# Designing a minibinder for a Chryseolinea DUF6265 protein

The target is a DUF6265 domain-containing protein from Chryseolinea.

Target sequence: MRNTWLLAVFLLITPRSTAQEVKDFQWLVGTWKILGKNTNKDSYEVWKSAGDNTLTGISYNVKNADTLVTEEIKLLRKGRSVYYTPDVAGPQGEVEFKITSYDANSFVAENPTHDFPKKIRYHRLIKQGEERLEATIEGGGKSIYYTFVRVK

Starting binder sequence: MSDYRRLSDAIDRALSVTDDDDDDAIWDALKSLIRAIRALPSDDSPLRSLITRAVYAMRAFQYNGGEDAESLASALRSLRDFAERRRR

This is the structural model for those sequences.
Amino acid sequence: MRNTWLLAVFLLITPRSTAQEVKDFQWLVGTWKILGKNTNKDSYEVWKSAGDNTLTGISYNVKNADTLVTEEIKLLRKGRSVYYTPDVAGPQGEVEFKITSYDANSFVAENPTHDFPKKIRYHRLIKQGEERLEATIEGGGKSIYYTFVRVK
Amino acid sequence: MSDYRRLSDAIDRALSVTDDDDDDAIWDALKSLIRAIRALPSDDSPLRSLITRAVYAMRAFQYNGGEDAESLASALRSLRDFAERRRR
Repeated sequence: MRNTWLLAVFLLITPRSTAQEVKDFQWLVGTWKILGKNTNKDSYEVWKSAGDNTLTGISYNVKNADTLVTEEIKLLRKGRSVYYTPDVAGPQGEVEFKITSYDANSFVAENPTHDFPKKIRYHRLIKQGEERLEATIEGGGKSIYYTFVRVK
Repeated sequence: MSDYRRLSDAIDRALSVTDDDDDDAIWDALKSLIRAIRALPSDDSPLRSLITRAVYAMRAFQYNGGEDAESLASALRSLRDFAERRRR
């Protein structure tokens, strides 16, 4: 009675990285209005589902009846990762930022080879019963911040 | 009549409103800037970062006020320097 049982199977349950799913970011869907000090024009960011692998976002400004789109964005699954892909103001095309971390209320998207930005962060929170979204855009020692409130 | 002349003119207009609280002037400057950017030829990687910085800084300036004016002016000057080099 011997133990050659060191063929005892090491059930190495290697943790597999979980593929990111676009549905993990459904909290972003809706209409967000920028909070700010300027009172006679509005800025919005609207996110919609566009199938199982894509959310689409549009950023635009409104003054009176005039509307100006400034950015078209996607959250797009490619392989095992989701990417934040802004197309700012047209023909230069999209830039892809890989989502490097996220939870139920936030994500961080990075592209360290891009000069500006290198990192984009969205964070949803509830403040005094109001649903808010904070966006941080940073790179090269520069930071730009937005705060939105959900309006739909 | 180069596309970069149009961009440079739009930037000069935007720079003239960085310390201004005239909402109509700021709106017109933003429209001119976006239209000039959209008219540019594509696929220049340094230009994309400069455009992105300028557009994001303009949005922040519109909503955070004068606290972001220097950031906007810096972004606009960098984009203008690029546009001037491309005008020939």

All structures and outcomes here are computer predictions, and none comes from a laboratory measurement.

## 1. S42A

Binder Ser42 sits in a loop and only grazes target Pro91 and Gln92. What happens when it becomes alanine?

Result: The modelled interface is essentially unchanged, so the starting sequence remains the working design. Ala42 still brushes Gln92, and the serine hydroxyl probably contributes little.

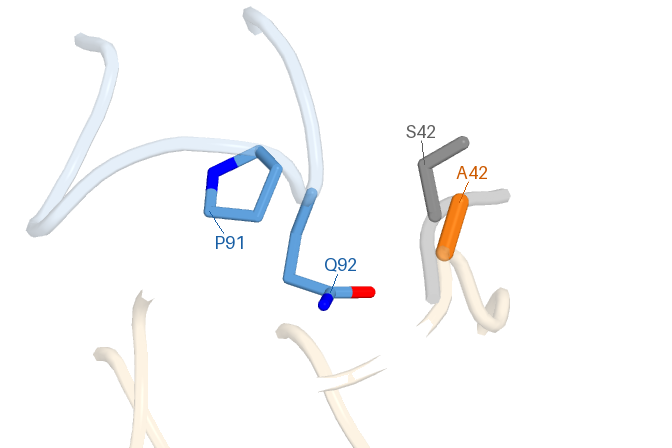
S42A beside target Pro91 and Gln92, with the old side chain in gray, the new one in orange and target residues in blue. Dashes in these pictures mark polar contacts in a single prediction; only those that persist from model to model count as bonds in the text.

## 2. I34F + L47H

Binder Ile34, in helix 2, rests on target Leu68 and Thr70, while binder Leu47, in helix 3, lies against target Gln92. How does a variant with rings at both positions fare?

Result: The modelled interface holds level, and the pair is not kept. Phe34 covers the same two residues, and His47 has no lasting target contact. The strand surface seems to accept a larger hydrophobic group.

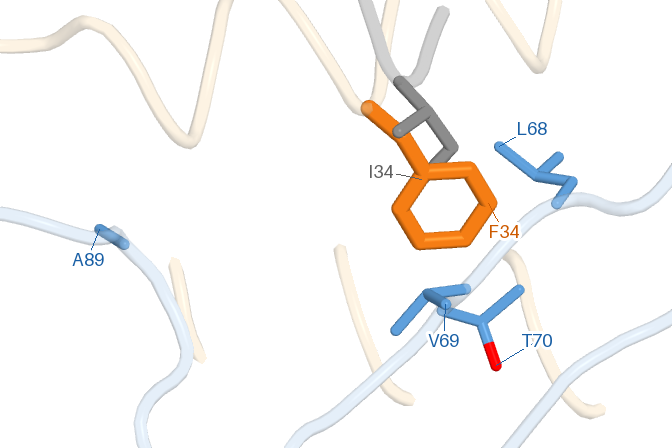
I34F with target Leu68, Val69, Thr70 and Ala89.

## 3. D23N

Binder Asp23, in helix 2, hydrogen-bonds to target Asn38 and Asn40 and forms a salt bridge with Lys41. What does removing its charge do?

Result: It makes no real difference to the modelled interface, and Asp23 stays. Asn23 retains only the hydrogen bond to Asn40, which suggests that the salt bridge is dispensable.

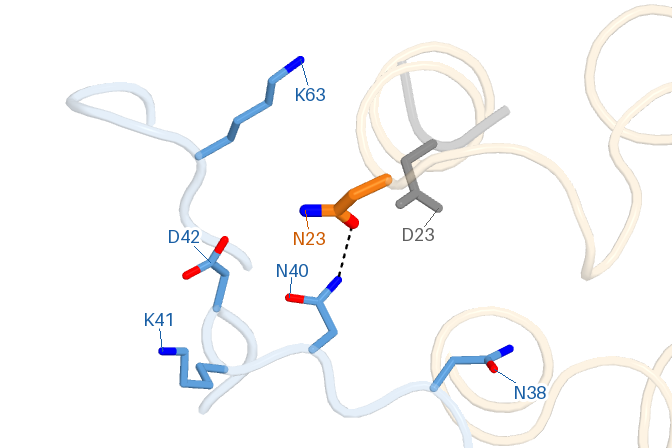
D23N with target Asn38, Asn40, Lys41 and Lys63.

## 4. S49G + Y63R

In helix 3, binder Ser49 hydrogen-bonds to target His114. Binder Tyr63 lies on target Ile34, Lys41 and Ser43, with a backbone hydrogen bond to Lys37. What follows from changing both?

Result: The modelled interface deteriorates, and the variant is dropped. Gly49 hardly reaches the target. Arg63 shifts toward target Ile34, Leu35 and Gly36 and bonds to the Tyr145 backbone. Losing the aromatic ring or placing flexible glycine in a helix could each be responsible.

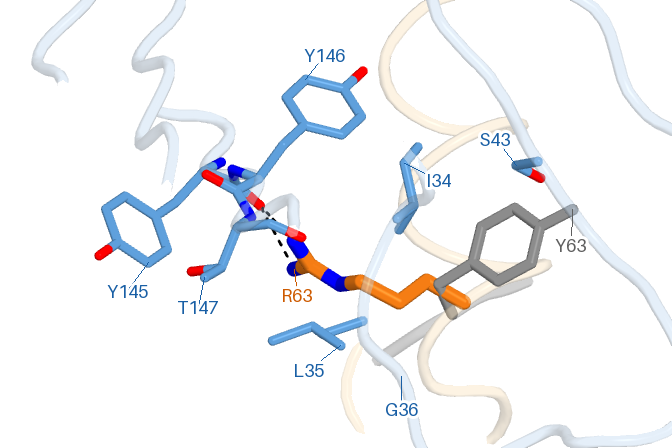
Y63R with target Ile34, Leu35, Gly36, Ser43 and Tyr145.

## 5. R48K

Binder Arg48, in helix 3, contacts target Gln92, Val95 and His114 and hydrogen-bonds to the Gln92 backbone. How does lysine compare?

Result: The modelled interface stays about the same, so Arg48 remains. Lys48 preserves the backbone bond and lies along target Gln92 and Gly93. Either long, basic side chain appears to suit this loop.

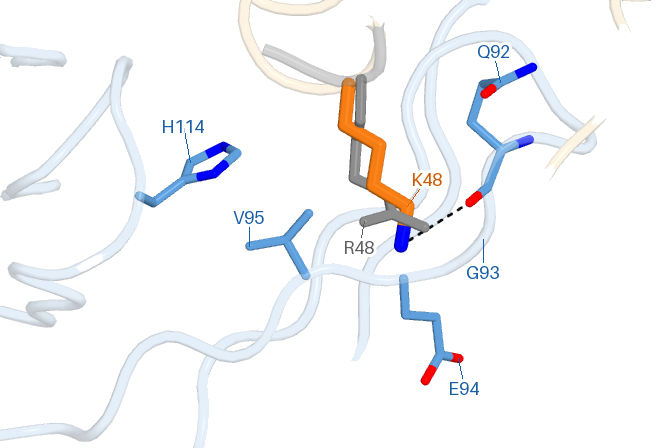
R48K with target Gln92, Gly93, Val95 and His114.

## 6. R53S + A57I

In helix 3, binder Arg53 leans on target Phe116 and Lys142, close to the lysine's like charge. Binder Ala57 just reaches target Ile144. What if the first shrinks and the second grows?

Result: This pair makes the modelled interface deteriorate and is set aside. Both new residues touch Phe116, and Ser53 bonds to its backbone, but the Lys142 contact disappears. Any relief from charge repulsion may be outweighed by lost packing or by crowding from Ile57.

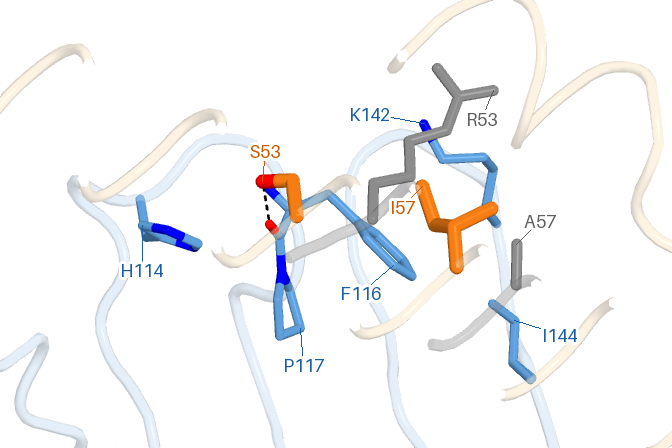
R53S + A57I with target Phe116, Lys142 and Ile144.

## 7. R38K + A60R

Binder Arg38, in helix 2, hydrogen-bonds to the backbone of target Val69. Binder Ala60, in helix 3, skims target Ile144 and Tyr146. What do lysine and arginine bring here?

Result: No clear change appears in the modelled interface, and neither mutation is kept. Lys38 trades the hydrogen bond for contact with target Ala89. Arg60 lies on target Ile144 and Tyr145, bonding to the latter's backbone. These gains may be offset by several lost contacts with target Gln92.

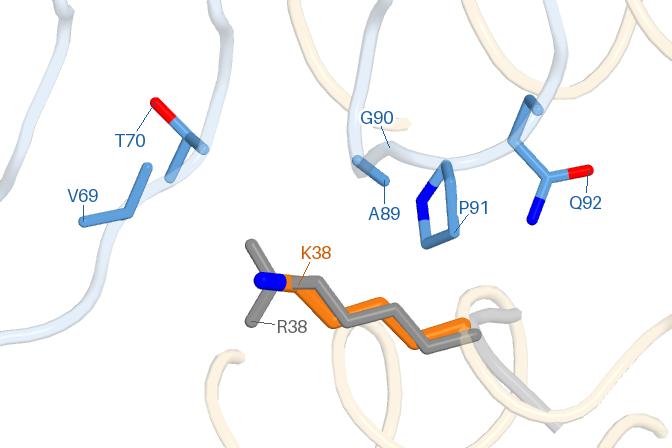
R38K with target Val69, Ala89 and Gln92.

## 8. Y56N

Binder Tyr56, midway along helix 3, sits against target Glu71, Val88 and Ile137. It hydrogen-bonds to Glu71 and, through its backbone, to Tyr146. What is the effect of asparagine?

Result: The modelled interface deteriorates sharply, so Tyr56 stays. Asn56 touches only Ile137 and makes neither hydrogen bond. A small amide probably leaves this largely hydrophobic site underfilled.

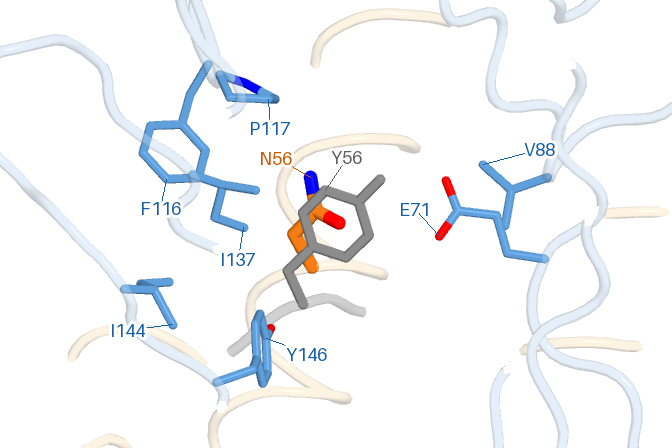
Y56N with target Glu71, Val88, Ile137 and Tyr146.

## 9. Y56W

Binder Tyr56 combines ring packing with hydrogen bonds to target Glu71 and Tyr146. How does the larger ring of tryptophan fare?

Result: With tryptophan the modelled interface deteriorates, and the variant is discarded. Trp56 keeps the old contacts and adds target Pro86, Pro117 and Ile120, so the contacts alone do not explain the outcome. The ring may be too bulky to sit comfortably.

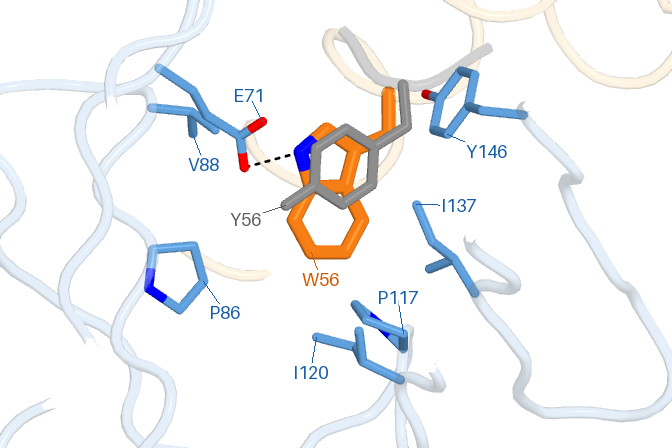
Y56W with target Glu71, Pro86, Val88, Pro117, Ile120 and Ile137.

## 10. T52A

Binder Thr52, in helix 3, presses against target Val88. What happens when it is trimmed to alanine?

Result: The modelled interface improves, and T52A enters the working design. Ala52 only lightly touches target Val88, Phe116 and Pro117. Nearby, binder Ser49 gains contact with target Asp115 and a bond to the Phe116 backbone, and binder Tyr56 settles on target Tyr146, although some Gln92 contacts go. Alanine favors helices, and removing threonine's branched side chain may let this one seat better.

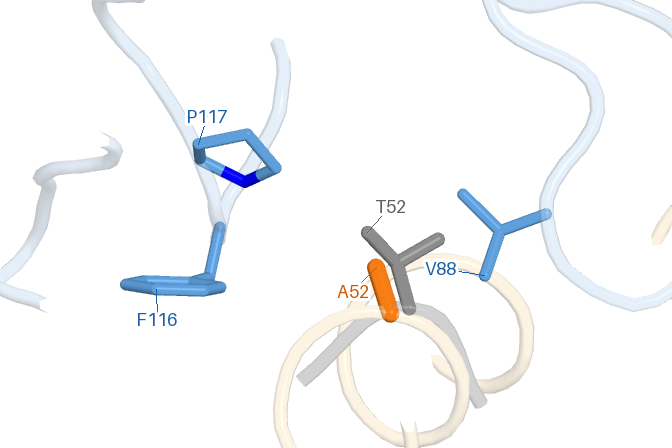
T52A with target Val88, Phe116 and Pro117.

## 11. R53L + Y56H

Binder Arg53 still lies on target Phe116 and the like-charged Lys142. Binder Tyr56 now contacts target Glu71, Val88, Ile137, Ile144 and Tyr146. What do leucine and histidine do together?

Result: Together they improve the modelled interface, and both join the working design. Leu53 keeps arginine's packing partners without its positive charge. His56 rests on Ile137, Ile144 and Tyr146, and it adds a side-chain hydrogen bond to Tyr146 alongside the backbone one. Less repulsion and a compact polar ring are both plausible reasons, but neither mutation is tested alone.

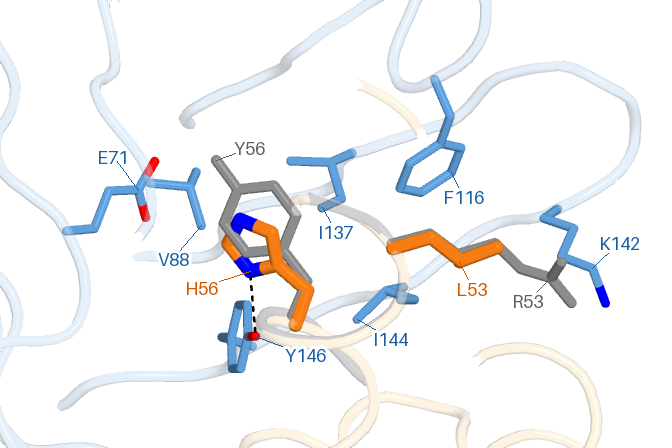
R53L + Y56H with target Phe116, Ile137, Lys142, Ile144 and Tyr146.

## 12. I51L

Binder Ile51, in helix 3, makes only glancing contact with target Val88 and Ala89. Does switching to its isomer matter?

Result: The modelled interface deteriorates, so Ile51 is retained. Leu51 grazes target Gln92 instead, and binder Ser49 loses its bond to the target Asp115 backbone. With new polar contacts also forming elsewhere, the cause is unclear.

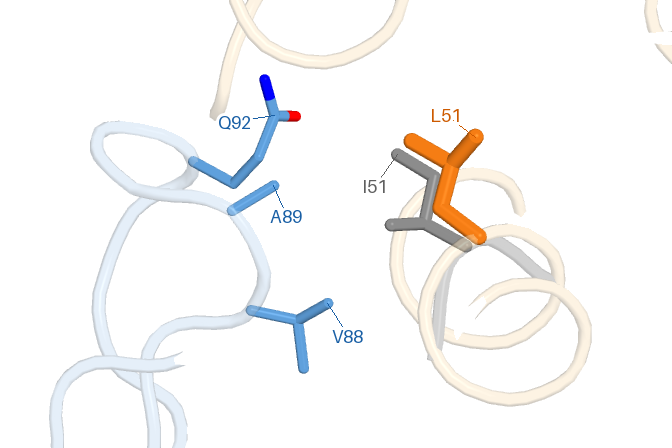
I51L with target Val88, Ala89 and Gln92.

## 13. R59K

Binder Arg59, in helix 3, hydrogen-bonds to target Ser43 and lies across Thr70 and Tyr146. What changes with lysine?

Result: The modelled interface is much as before, and Arg59 stays. Lys59 keeps only the Tyr146 contact, while binder Asp24 and Tyr63 gain polar contacts with target Lys41, perhaps compensating.

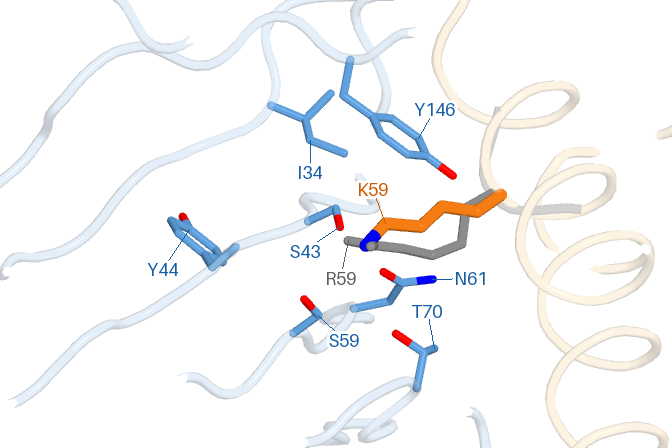
R59K with target Ser43, Thr70 and Tyr146.

## 14. D23E + E67A

In the working design, binder Asp23 touches target Lys41, and binder Glu67, in a loop, touches target Ile144. What comes of lengthening one acid and removing the other?

Result: The modelled interface neither improves nor deteriorates appreciably, and the pair is left out. Glu23 still meets Lys41, and Ala67 has no persistent partner. Both positions seem tolerant.

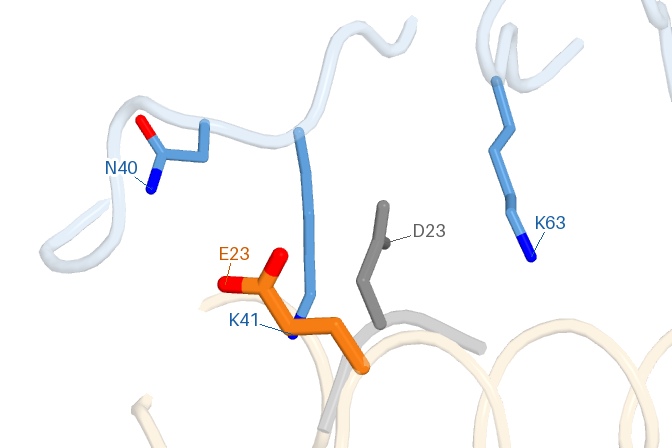
D23E with target Asn40, Lys41 and Lys63.

## 15. E67D

Binder Glu67 reaches from its loop to target Ile144. How does a shorter acid behave?

Result: Again the modelled interface holds steady, and Glu67 remains. Asp67 forms a salt bridge with target Lys37 instead. A charge pair on a loop may gain little, since water competes for both partners.

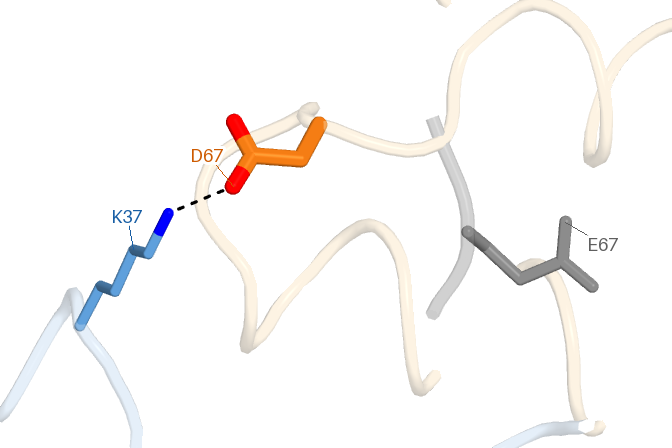
E67D with target Lys37, showing the old binder superimposed on the new pose.

## 16. S49A + A52M

Binder Ser49 hydrogen-bonds to target His114 and to the backbone of Asp115 and Phe116. Binder Ala52 is in light contact with target Val88, Phe116 and Pro117. What if both become more hydrophobic?

Result: The modelled interface comes out about even, so the working design stands. Ala49 still lies on Asp115 and Phe116 but loses the hydrogen bonds, while Met52 reaches target Pro86, Val88, His114 and Pro117. Added packing may balance the lost bonds. Position 52 apparently has room for a long, unbranched side chain, so size alone is unlikely to explain the benefit of T52A.

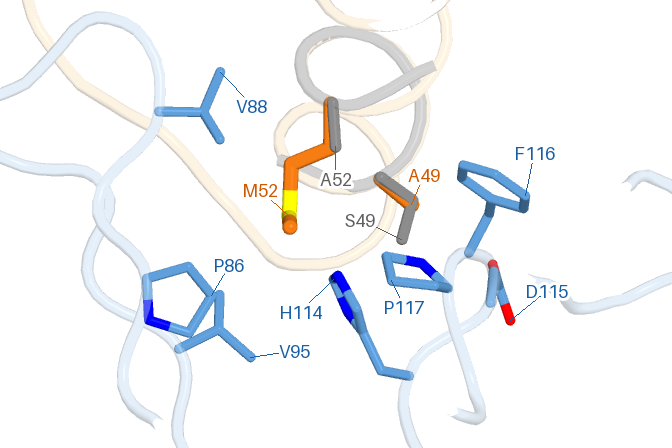
S49A + A52M with target Pro86, Val88, His114, Asp115, Phe116 and Pro117.

## 17. L30S

Binder Leu30, in helix 2, sits against target Leu68. What happens with a small polar residue in its place?

Result: The modelled interface improves, and L30S is carried into the working design. Ser30 scarcely touches Leu68. Elsewhere, binder Trp27 gains a hydrogen bond to target Asp66, binder Arg59 a salt bridge with target Glu45, and binder Tyr63 a contact with target Asn61. Serine's own contacts do not explain the gain, but removing bulk may let the helices settle differently.

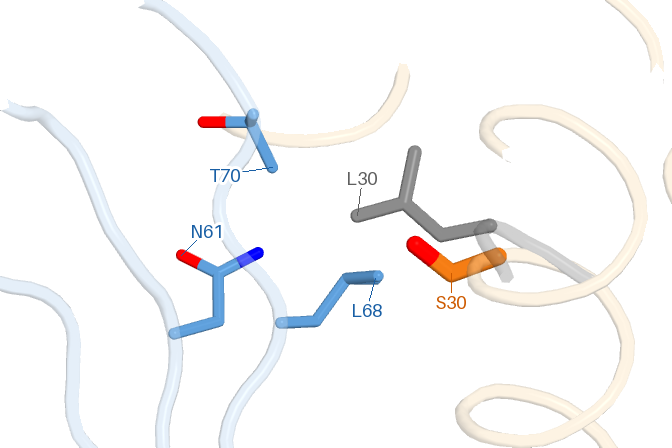
L30S with target Asn61, Leu68 and Thr70.

## The final design

The best design overall carries L30S + T52A + R53L + Y56H. Its modelled interface improves greatly on the starting one and is predicted with confidence.

Final binder sequence: MSDYRRLSDAIDRALSVTDDDDDDAIWDASKSLIRAIRALPSDDSPLRSLIALAVHAMRAFQYNGGEDAESLASALRSLRDFAERRRR

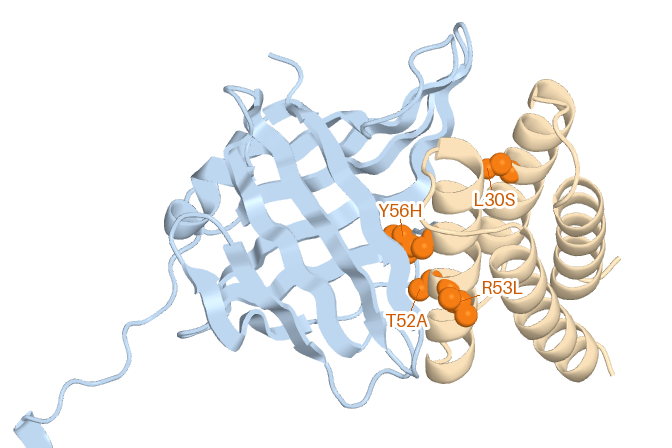
The whole final complex, with the target in pale blue, the binder in pale orange and side chains that differ from the start as orange spheres.

## What this target wants from a binder

The predictions favor two helices laid against the target's strands and neighboring loops. In helix 3, binder position 56 is sensitive and appears to suit a medium-sized ring that can form hydrogen bonds. In the final model, His56 touches target Ile137 and bonds to Glu71 and Tyr146. It is favored together with an uncharged, hydrophobic residue at binder position 53, against target Phe116 and Lys142.

Alanine is preferred to threonine at binder position 52, and isoleucine to leucine at 51. Binder Ser49 bonds to the target loop from His114 to Phe116, and binder Tyr63 covers the strands around target Ser43. Arginine and lysine both serve at binder positions 48 and 59.

In helix 2, binder Trp27, Lys31 and Ile34 cover the target surface from Asn61 to Thr70, though the first two are never varied. Serine is favored over leucine at binder position 30.

The predictions argue against asparagine or tryptophan at binder position 56, and against the pairs S49G + Y63R and R53S + A57I. Adjusting charges at binder positions 23 and 67 offers little, and extra contacts alone do not ensure stronger predicted binding.